A nanobody on a bacterial RelE/ParE-family toxin: which swaps help?

Our target is a bacterial toxin of the RelE/ParE family, the toxic half of a type II toxin-antitoxin pair. Our binder is a nanobody, a single antibody domain that reaches its target mainly through three loops, CDR1, CDR2 and CDR3. Both chains are numbered sequentially. Every structure here is modelled and every verdict on binding is computed; nothing has been measured in a laboratory.

Target sequence: MTGSMQIAFLETAQGELDGAIEYYNRERHSLGDEFLIEVLRALDRIAAFPEAWPQFSTRTRRCLLKRFPYGIIYQYSGNSILVIAVAHLHRKPDYWKRRHRV

Starting binder: QVQLQESGGGLVQAGGSLRLSCAASAATLSIDVMGWYRQAPGKERAAAAAASADGNTGAADSVKGRFTISRDNAKNTVYLQMNSLKPEDTAVYYCAASGLGGLGPGYWGQGTQVTVSS

Computed backbone of the complex, before any changes:
């Protein structure tokens, strides 16, 4: 195994993460922190087995969160993971495709 | 220490099946995701299939539909059912696992050889 997996977020995906954390913290004290923990857990799963999670589009995959209605949409290339979206499962599934031409 | 013990490899004819098992021993650490990597001759290791403790599973495109991973959390064991085997599936199969907060697998088995004859 080579060095550490590199993980980056598109700016809009970071905004979705931040917005979801803020939303859940308003719903209940510290719930947004629990959401962040679940996202970090999903990123660990992606980094451990980046090609194992279901394909979501031609060039993306999705790793689902169990406790929250969200999925992490990402691309894997080389030793790098690019998070395209932190997507609510009840929104249009492909609204993020125009963010990154892949 | 967490040790991963693979079993079930061997020689099989094309079109055949094998079932790999991997048990994690001394599971005093939280193990969230377990799965399989494989390394064919002359190739880099690549993820083949994974199962998380919360029930998510997946398999790489090259084996999707032929390989199925399952997990028994009570035993800290994952199983890889390999059907419709092809010569290109010939590889050393490594069990791998990651705990929380790691960026990549932190634990590896010794590997088990799977050889698919044409």
């Amino acid at each position: 195994m080579t060095g550490s997996m590199q993980i980056a977020f598109l700016e809009t995906a970071q905004g979705e993460l931040d917005g979801a954390i803020e939303y859940y913290n308003r719903e209940r004290h510290s719930l947004g922190d629990e959401f962040l923990i679940e996202v970090l857990r999903a990123l660990d799963r992606i980094a451990a087995f980046p090609e194992a999670w279901p394909q979501f589009s031609t060039r993306t995959r999705r790793c689902l969160l169990k406790r929250f209605p969200y999925g992490i949409i990402y691309q894997y290339s080389g030793n790098s993971i690019l998070v395209i979206a932190v997507a609510h499962l009840h929104r249009k599934p492909d609204y993020w495709k125009r963010r990154h031409r892949v | 220490q967490v040790q991963l013990q693979e079993s079930g490899g061997g020689l099989v004819q094309a079109g055949g099946s094998l079932r790999l098992s991997c048990a994690a021993s001394a599971a005093t650490l939280s193990i969230d995701v377990m799965g399989w990597y494989r390394q064919a001759p002359g190739k880099e290791r690549a993820a083949a299939a994974a199962a998380s403790a919360d029930g998510n599973t997946g398999a790489a495109d090259s084996v999707k539909g032929r390989f199925t991973i399952s997990r028994d959390n009570a035993k800290n064991t994952v199983y890889l059912q390999m059907n419709s085997l092809k010569p290109e599936d010939t590889a050393v199969y490594y069990c791998a696992a990651s705990g929380l907060g790691g960026l990549g697998p932190g634990y590896w088995g010794q590997g088990t050889q799977v050889t698919v004859s044409s």

How does the starting design sit? In the model, the binder's Asp32 (CDR1) and Asp54 (CDR2) form salt bridges with the target's Arg45. Val33, Tyr37, Ala47, Ala50 and Ala96 gather around the target's Phe49, an exposed aromatic ring. In CDR3, Leu100 lies on the target's Arg41, Gly101 makes a backbone hydrogen bond to Asp44, and Leu103 meets Ile7. Each mutant below is judged against the parent sequence, meaning the best design so far.

What happens if both CDR acids go? The first mutant combines Asp32Lys, Asp54Ser and Ala96Ile. Asp32 and Asp54 both pair with the target's Arg45, Asp54 also holds Lys66, and Ala96 touches Phe49.

Prediction: a large loss, so the parent sequence stands. The model finds no dependable way to dock this mutant, leaving no new contacts to read. A likely reason is charge: Lys32 would bring a positive group towards a positive arginine.

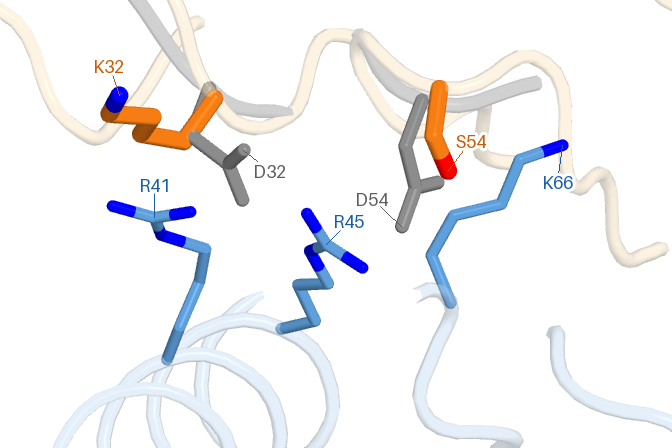
Asp54Ser and Asp32Lys laid onto the earlier pose, near the target's Arg41, Arg45 and Lys66; old side chains gray, new ones orange, target residues blue. These views use one predicted model apiece and draw its polar contacts as dashes; the text goes by what most predictions agree on, which may be fewer bonds.

Can two glycines take on side chains? This mutant carries Gly35Ala in CDR1 and Gly104Ile in CDR3. Gly35 only grazes the target's Phe49, and Gly104 only grazes Ala47 and Ala48.

Prediction: the effect is strongly negative, and the parent sequence is kept. Again no reliable docked arrangement emerges. Added bulk where there was none may be the trouble, though the pair cannot be separated.

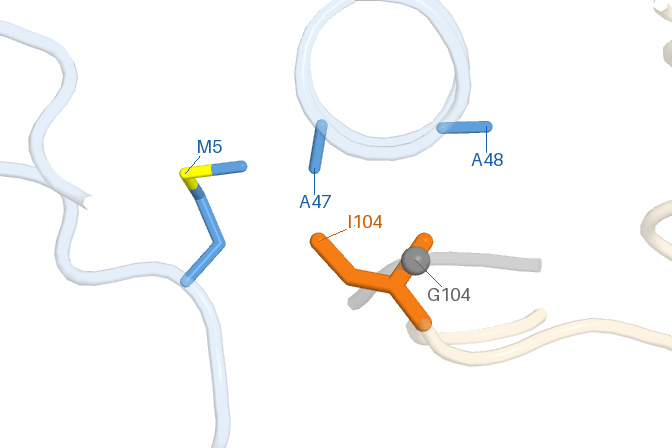
Gly104Ile laid onto the earlier pose, with the target's Met5, Ala47 and Ala48.

What does CDR3 do beside the target's Asp44 if its glycines change? The swaps are Gly99Asn and Gly101Ala. Gly99 has a marginal contact with Asp44; Gly101 gives it a backbone hydrogen bond.

Prediction: a loss, and the parent sequence remains. Asn99 still only brushes Asp44, and Ala101 has no lasting contact. Ser98 picks up a hydrogen bond to Asp44, but the binder's Asp32 now lies near that same acid. Two negative charges close together probably offset the new bond.

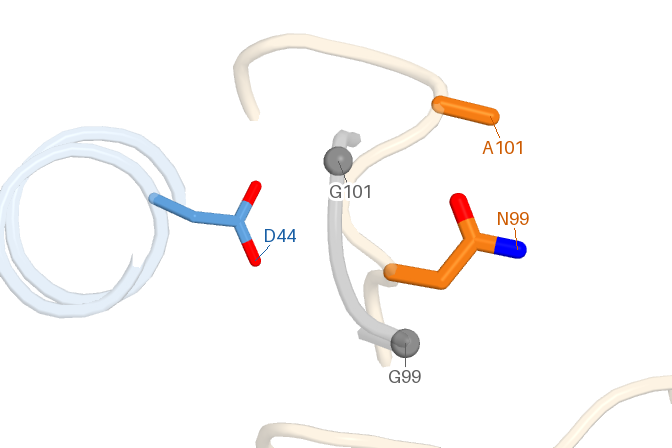
Gly101Ala and Gly99Asn beside the target's Asp44.

Is arginine a fair trade for leucine at position 100? Here Leu100Arg joins Gly102Ser. Leu100 packs against the target's Arg41, while Gly102 lightly meets Asp44.

Prediction: the effect is negative, and the parent sequence does not change. Arg100 ends up near Arg41, and Ser102 touches Asp44 no more than glycine did. The closeness of two positive charges may explain part of the loss in this setting.

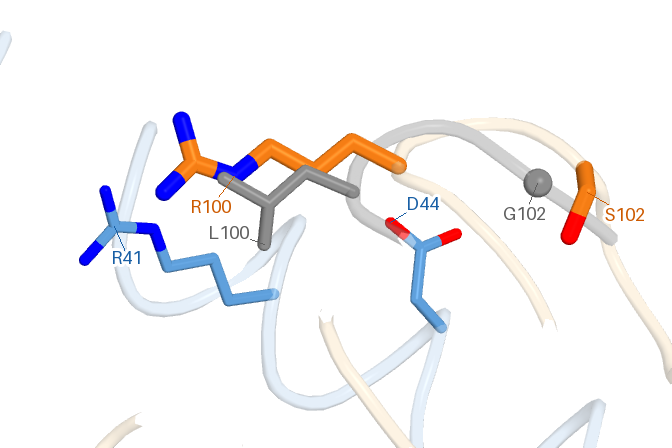
Leu100Arg and Gly102Ser near the target's Arg41 and Asp44.

Could aromatic residues replace the two acids? This mutant has Asp32Tyr, Asp54Trp, Ala59His and Gly101Asp. The old acids pair with the target's Arg45, Ala59 shares a backbone-to-backbone hydrogen bond with Ala52, and Gly101 bonds through its backbone to Asp44.

Prediction: a large loss; the parent sequence survives. No trustworthy docking is found. Asp101 would face the acidic Asp44, which is one plausible problem, but four swaps arrive together and none can be singled out.

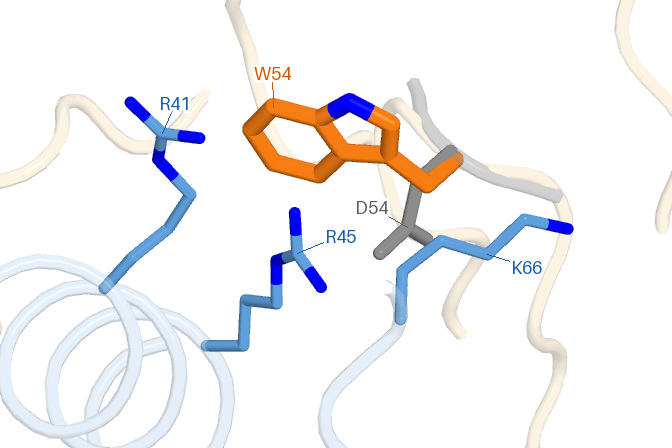
Asp54Trp laid onto the earlier pose, with the target's Arg41, Arg45 and Lys66.

What if the acid at position 32 is kept but lengthened? Asp32Glu comes with Ser52Ala, Asn56Asp and Leu100Arg. Asp32 pairs with the target's Arg45, Ser52 packs against that arginine, Asn56 hydrogen-bonds through its side chain to the backbone of Leu64, and Leu100 covers Arg41.

Prediction: a gain, and this mutant becomes the parent sequence. Glu32 keeps the salt bridge to Arg45 and now lies against Arg41 too. Ala52, Asp56 and Arg100 make only slight contacts, with Arg100 near Asp44, and Gly102 gains a backbone hydrogen bond to Asp44. Glutamate's extra length plausibly helps, though its share is not isolated.

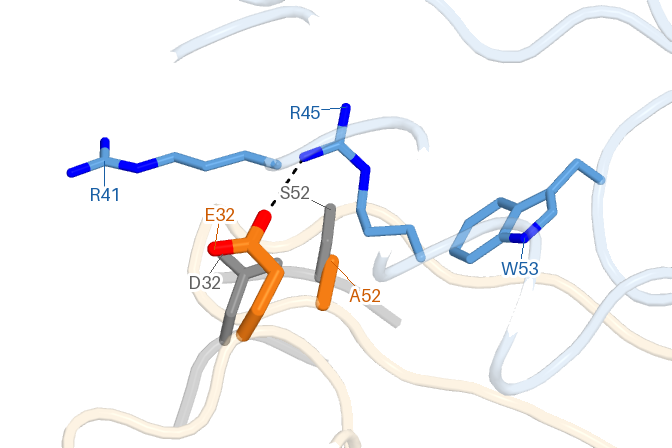
Asp32Glu and Ser52Ala near the target's Arg41, Arg45 and Trp53.

Does the shorter acid do as well in this new setting? Glu32Asp is combined with Met34Tyr, Gly101Asn and Leu103Ala. Glu32 holds the target's Arg41 and Arg45, Met34 grazes Phe49, Gly101 grazes Asp44, and Leu103 pairs backbone to backbone with Met5.

Prediction: a loss, so the parent sequence stays. Asp32 keeps the salt bridge to Arg45 but no longer covers Arg41. Tyr34 adds little, Asn101 gains a backbone hydrogen bond to Asp44, and Ala103 is left with faint contacts. The smaller side chains at 32 and 103 likely cover less of the target.

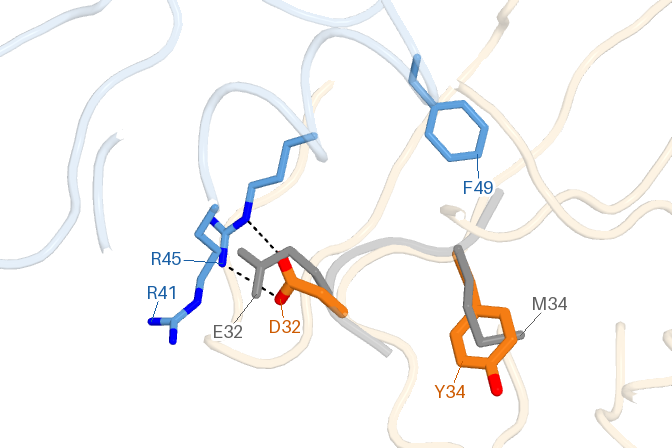
Glu32Asp and Met34Tyr near the target's Arg41, Arg45 and Phe49.

What suits the surface around the target's Phe49 and Trp53? This mutant brings Ala50Asp, Gly58Leu and Gly104Lys. Ala50 packs on both aromatic residues, Gly58 skims Ala52 and Trp53, and Gly104 skims Met5, Ala47 and Ala48.

Prediction: the effect is strongly negative, and the parent sequence holds. The docking is not dependable. A charged Asp50 facing two aromatic rings looks a poor match, yet the other swaps may share the blame.

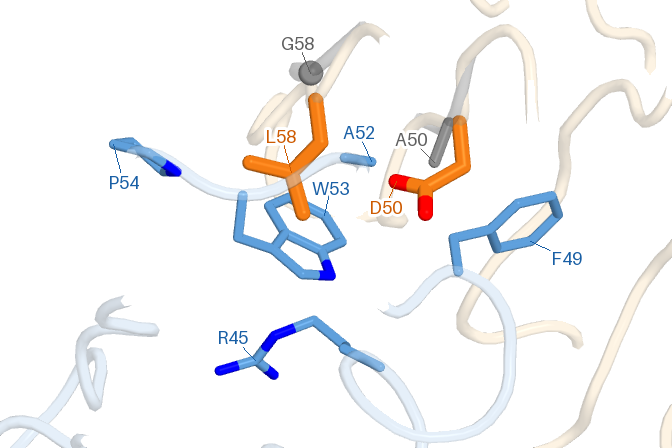
Ala50Asp and Gly58Leu laid onto the earlier pose, with the target's Arg45, Phe49, Ala52, Trp53 and Pro54.

And if the additions are mostly polar? The swaps are Gly58His, Ser98Ile, Gly101Asn and Gly104Ser. All four old residues make only light contacts: Gly58 with the target's Ala52 and Trp53, Ser98 with Asp44 and Ala48, Gly101 with Asp44, and Gly104 with Met5, Ala47 and Ala48.

Prediction: a large loss, with no change to the parent sequence. The model cannot settle on a docked form. Such light contacts do not explain so big an effect; three glycines gaining side chains at once is a possible cause.

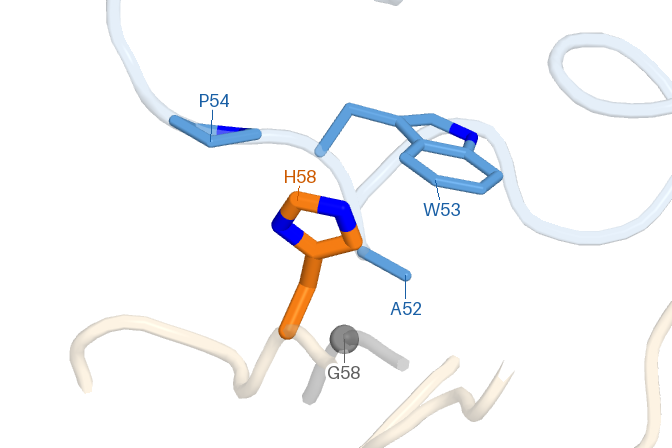
Gly58His near the target's Ala52, Trp53 and Pro54.

Is tryptophan worth another look at position 54? Asp54Trp is now paired with Pro105Leu. In the current parent sequence, Asp54 rests on the target's Lys66 and Pro105 on Ala48.

Prediction: the effect is positive, and the mutant is carried forward. Trp54 spreads over Arg45, Leu64 and Lys66, while Leu105 reaches Phe49 as well as Ala48. Gly102 loses its backbone hydrogen bond to Asp44. Larger apolar side chains probably bury more surface, but the two swaps share the credit.

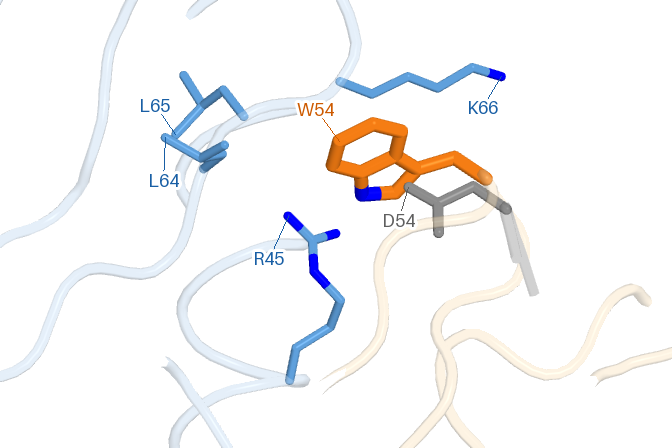
Asp54Trp near the target's Arg45, Leu64, Leu65 and Lys66.

How much does the tip of CDR3 matter? This mutant has Gly104Asn and Leu105Gly. Gly104 brushes the target's Asp44, Ala47 and Ala48; Leu105 packs on Ala48 and Phe49.

Prediction: a large loss, and the parent sequence is retained. Neither new residue keeps a steady contact, and Leu103 moves from Ile7 to Ala48. Glycine has no side chain to replace leucine's apolar cover, a likely part of the cost.

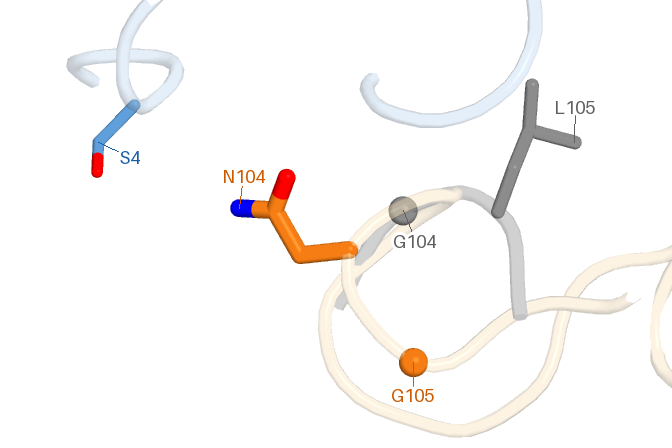
Gly104Asn and Leu105Gly near the target's Ser4, with the old binder laid onto the new pose.

What if two apolar residues are trimmed? Val33Ala comes with Leu103Thr. Val33 touches the target's Arg45, Phe49 and Trp53; Leu103 touches Ile7 and Asp44.

Prediction: a loss, so the parent sequence is unchanged. Ala33 lets go of Trp53, and Thr103 only skims Gly3 and Met5. Trp54 reaches Leu65 and Gly102 regains its backbone bond to Asp44, apparently without making up the difference. Less apolar contact is the probable reason.

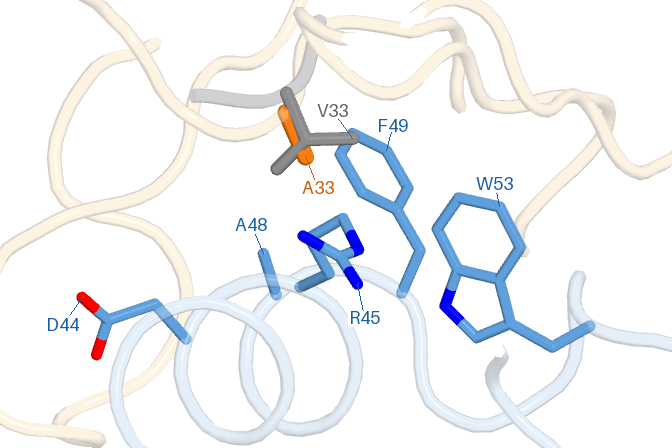
Val33Ala near the target's Asp44, Arg45, Ala48, Phe49 and Trp53.

Can CDR3 be stiffened and filled out? The swaps are Gly102Pro and Gly104Leu. Gly102 lightly touches the target's Asp44; Gly104 lightly touches Asp44, Ala47 and Ala48.

Prediction: the effect is strongly negative, and the parent sequence persists. The whole binder shifts. Pro102 and Leu104 merely graze Asp44, Glu32 no longer packs on Arg41 or Arg45, and the binder's Asp61 comes near the target's Glu51, acid against acid. Bulk at these glycines may force the move.

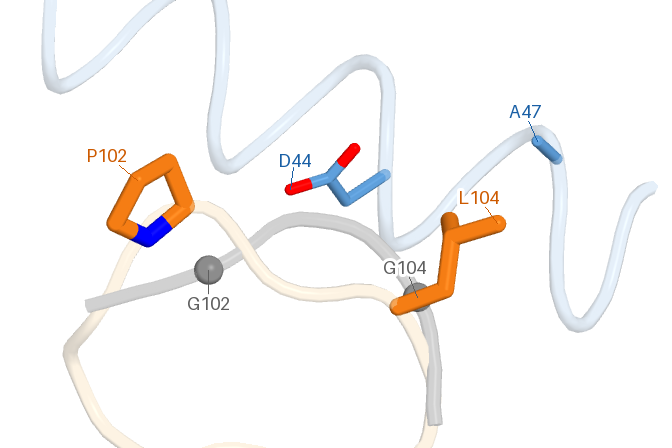
Gly104Leu and Gly102Pro near the target's Asp44 and Ala47, with the old binder laid onto the new pose.

Would more apolar bulk pay off in all three loops? This mutant combines Glu32Val, Ala50Phe, Gly58Asp and Leu103Phe. Glu32 holds the target's Arg41 and Arg45, Ala50 packs on Phe49 and Trp53, Gly58 skims Ala52 and Trp53, and Leu103 meets Ile7 and Asp44.

Prediction: a large loss; the parent sequence is not replaced. No firm docking results. Valine has no charge with which to pair the arginine, a likely contributor among four swaps.

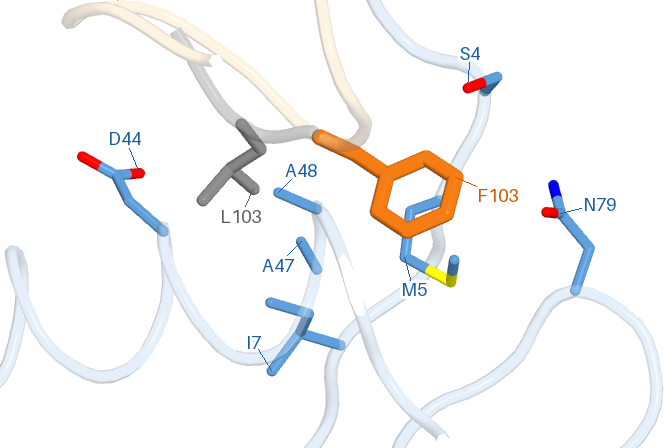
Leu103Phe laid onto the earlier pose, with the target's Ser4, Met5, Ile7, Asp44, Ala47, Ala48 and Asn79.

What can longer polar side chains do at the edges? Ala59Gln, Gly102Ser and Gly106Lys come together. Ala59 shares a backbone-to-backbone hydrogen bond with the target's Ala52, Gly102 lightly touches Asp44, and Gly106 has no steady contact.

Prediction: a gain, and this becomes the parent sequence. Gln59 keeps the backbone pairing, Ser102 still touches lightly, and Lys106 packs on Ala48 and hydrogen-bonds through its side chain to that residue's backbone. Trp54 gains Leu65 but loses Arg45; Arg100 packs on Arg41 despite their like charges. Leu103 loses Ile7, and Leu105 loses Ala48. Lysine's long polar side chain is a plausible source of the gain.

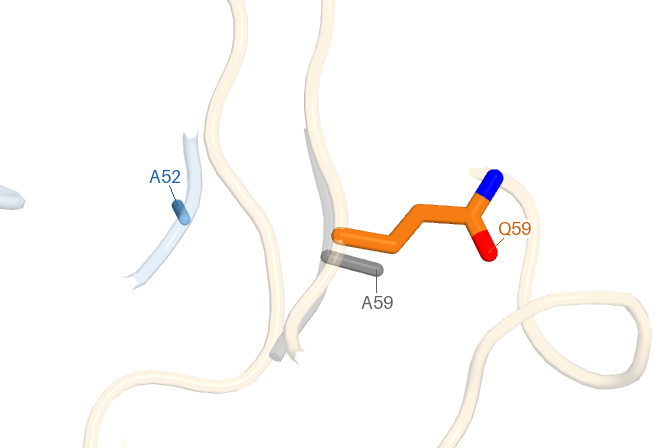
Ala59Gln near the target's Ala52.

How finely is the small residue at position 50 tuned? This mutant has Gly35Ser and Ala50Gly. Gly35 grazes the target's Phe49, and Ala50 packs on Phe49 and Trp53.

Prediction: a large loss, leaving the parent sequence in place. The docked form is unreliable. Glycine lacks alanine's methyl group and so offers the rings less, but Ser35 may matter equally.

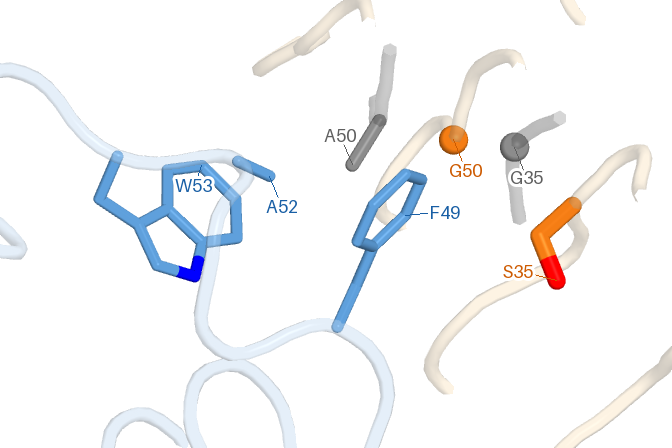
Ala50Gly and Gly35Ser near the target's Phe49, Ala52 and Trp53.

Do backbone contacts protect a position from side-chain changes? The swaps are Gly58Glu, Gly101Asn and Leu103Tyr. Gly58 skims the target's Ala52 and Trp53, while Gly101 and Leu103 both bond through their backbones to Asp44.

Prediction: the effect is strongly negative, and the parent sequence endures. No convincing docking appears. The larger side chains may disturb how the loops lie, even where the old contact was made by backbone alone.

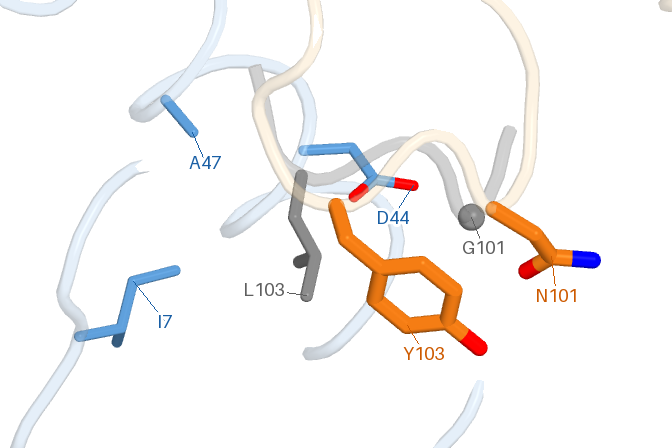
Leu103Tyr and Gly101Asn near the target's Ile7, Asp44 and Ala47.

Will any aromatic ring serve at position 54? Trp54Phe is tried with Ala50Gly. Trp54 packs on the target's Leu64, Leu65 and Lys66; Ala50 packs on Phe49 and Trp53.

Prediction: a large loss, and the parent sequence stays. Phe54 barely reaches Lys66, and Gly50 only skims Phe49 and Ala52. Ala96 leaves Phe49, and Lys106 loses its bond to the backbone of Ala48. Phenylalanine is smaller than tryptophan, which fits the lost cover, though Gly50 clouds the reading.

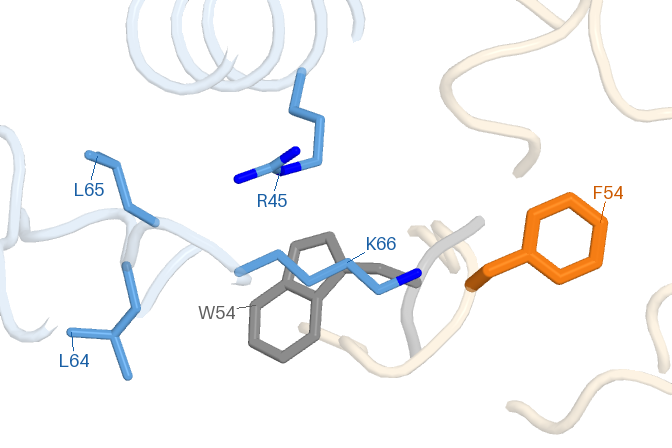
Trp54Phe near the target's Arg45, Leu64, Leu65 and Lys66.

What if position 32 turns basic and position 50 grows? This mutant carries Glu32Arg and Ala50Ile. Glu32 holds the target's Arg41 and Arg45; Ala50 sits on Phe49 and Trp53.

Prediction: a large loss, and the parent sequence is kept. The model gives no dependable docking. Arg32 would set positive charge against two arginines, a likely reason, with Ile50's extra size a second suspect.

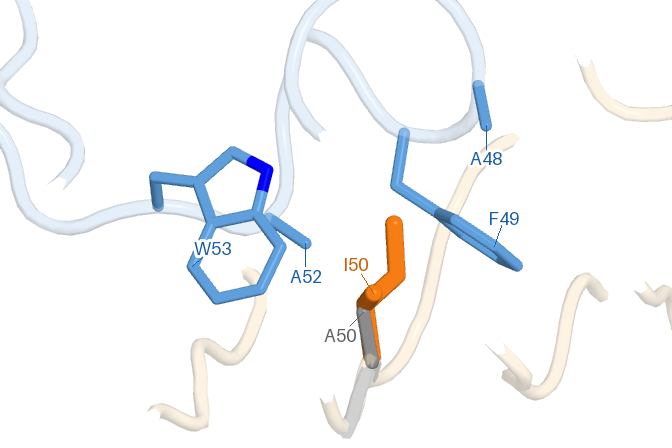
Ala50Ile laid onto the earlier pose, with the target's Ala48, Phe49, Ala52 and Trp53.

The overall best is therefore the mutant that brought in Gln59, Ser102 and Lys106 on top of the earlier gains. Against the starting design, its predicted gain is large, and its modelled interface is confident.

Final binder: QVQLQESGGGLVQAGGSLRLSCAASAATLSIEVMGWYRQAPGKERAAAAAAAAWGDTGQADSVKGRFTISRDNAKNTVYLQMNSLKPEDTAVYYCAASGRGSLGLKYWGQGTQVTVSS

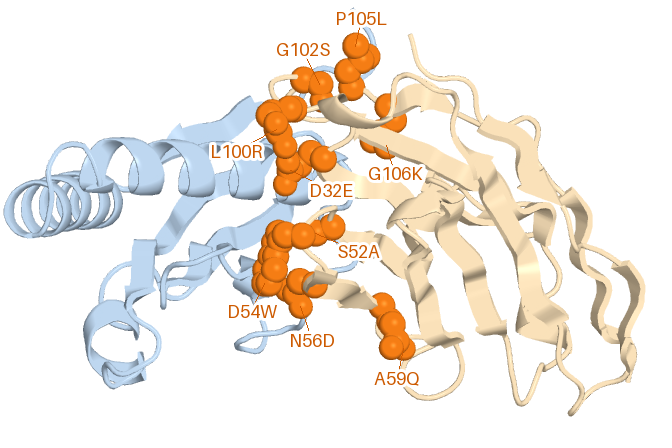
The whole final complex, target pale blue and binder pale orange, with side chains that differ from the start as orange spheres.

What does this target want from a binder? The predictions favor an acid at position 32, facing the target's Arg41 and Arg45. Glutamate appears in the best design, and every mutant with a neutral or basic residue there loses heavily, always alongside other swaps. Around Phe49 and Trp53 they favor small apolar residues: Val33 and Ala50. Aspartate, phenylalanine, glycine and isoleucine at 50 all accompany large losses.

At position 54, tryptophan suits the patch of Leu64, Leu65 and Lys66, although it also appeared in one failed combination. In CDR3, leucine at 103 and 105 and lysine at 106 belong to the best design, with Lys106 holding the backbone of Ala48. Arg100 is less clear, since it appears in both a loss and a gain.

Finally, the predictions advise leaving the glycines at 35, 58, 101 and 104 alone. Every mutant that changes one of them loses, though never by that swap alone. Avoid positive charge at 32, and bulk or charge at 50.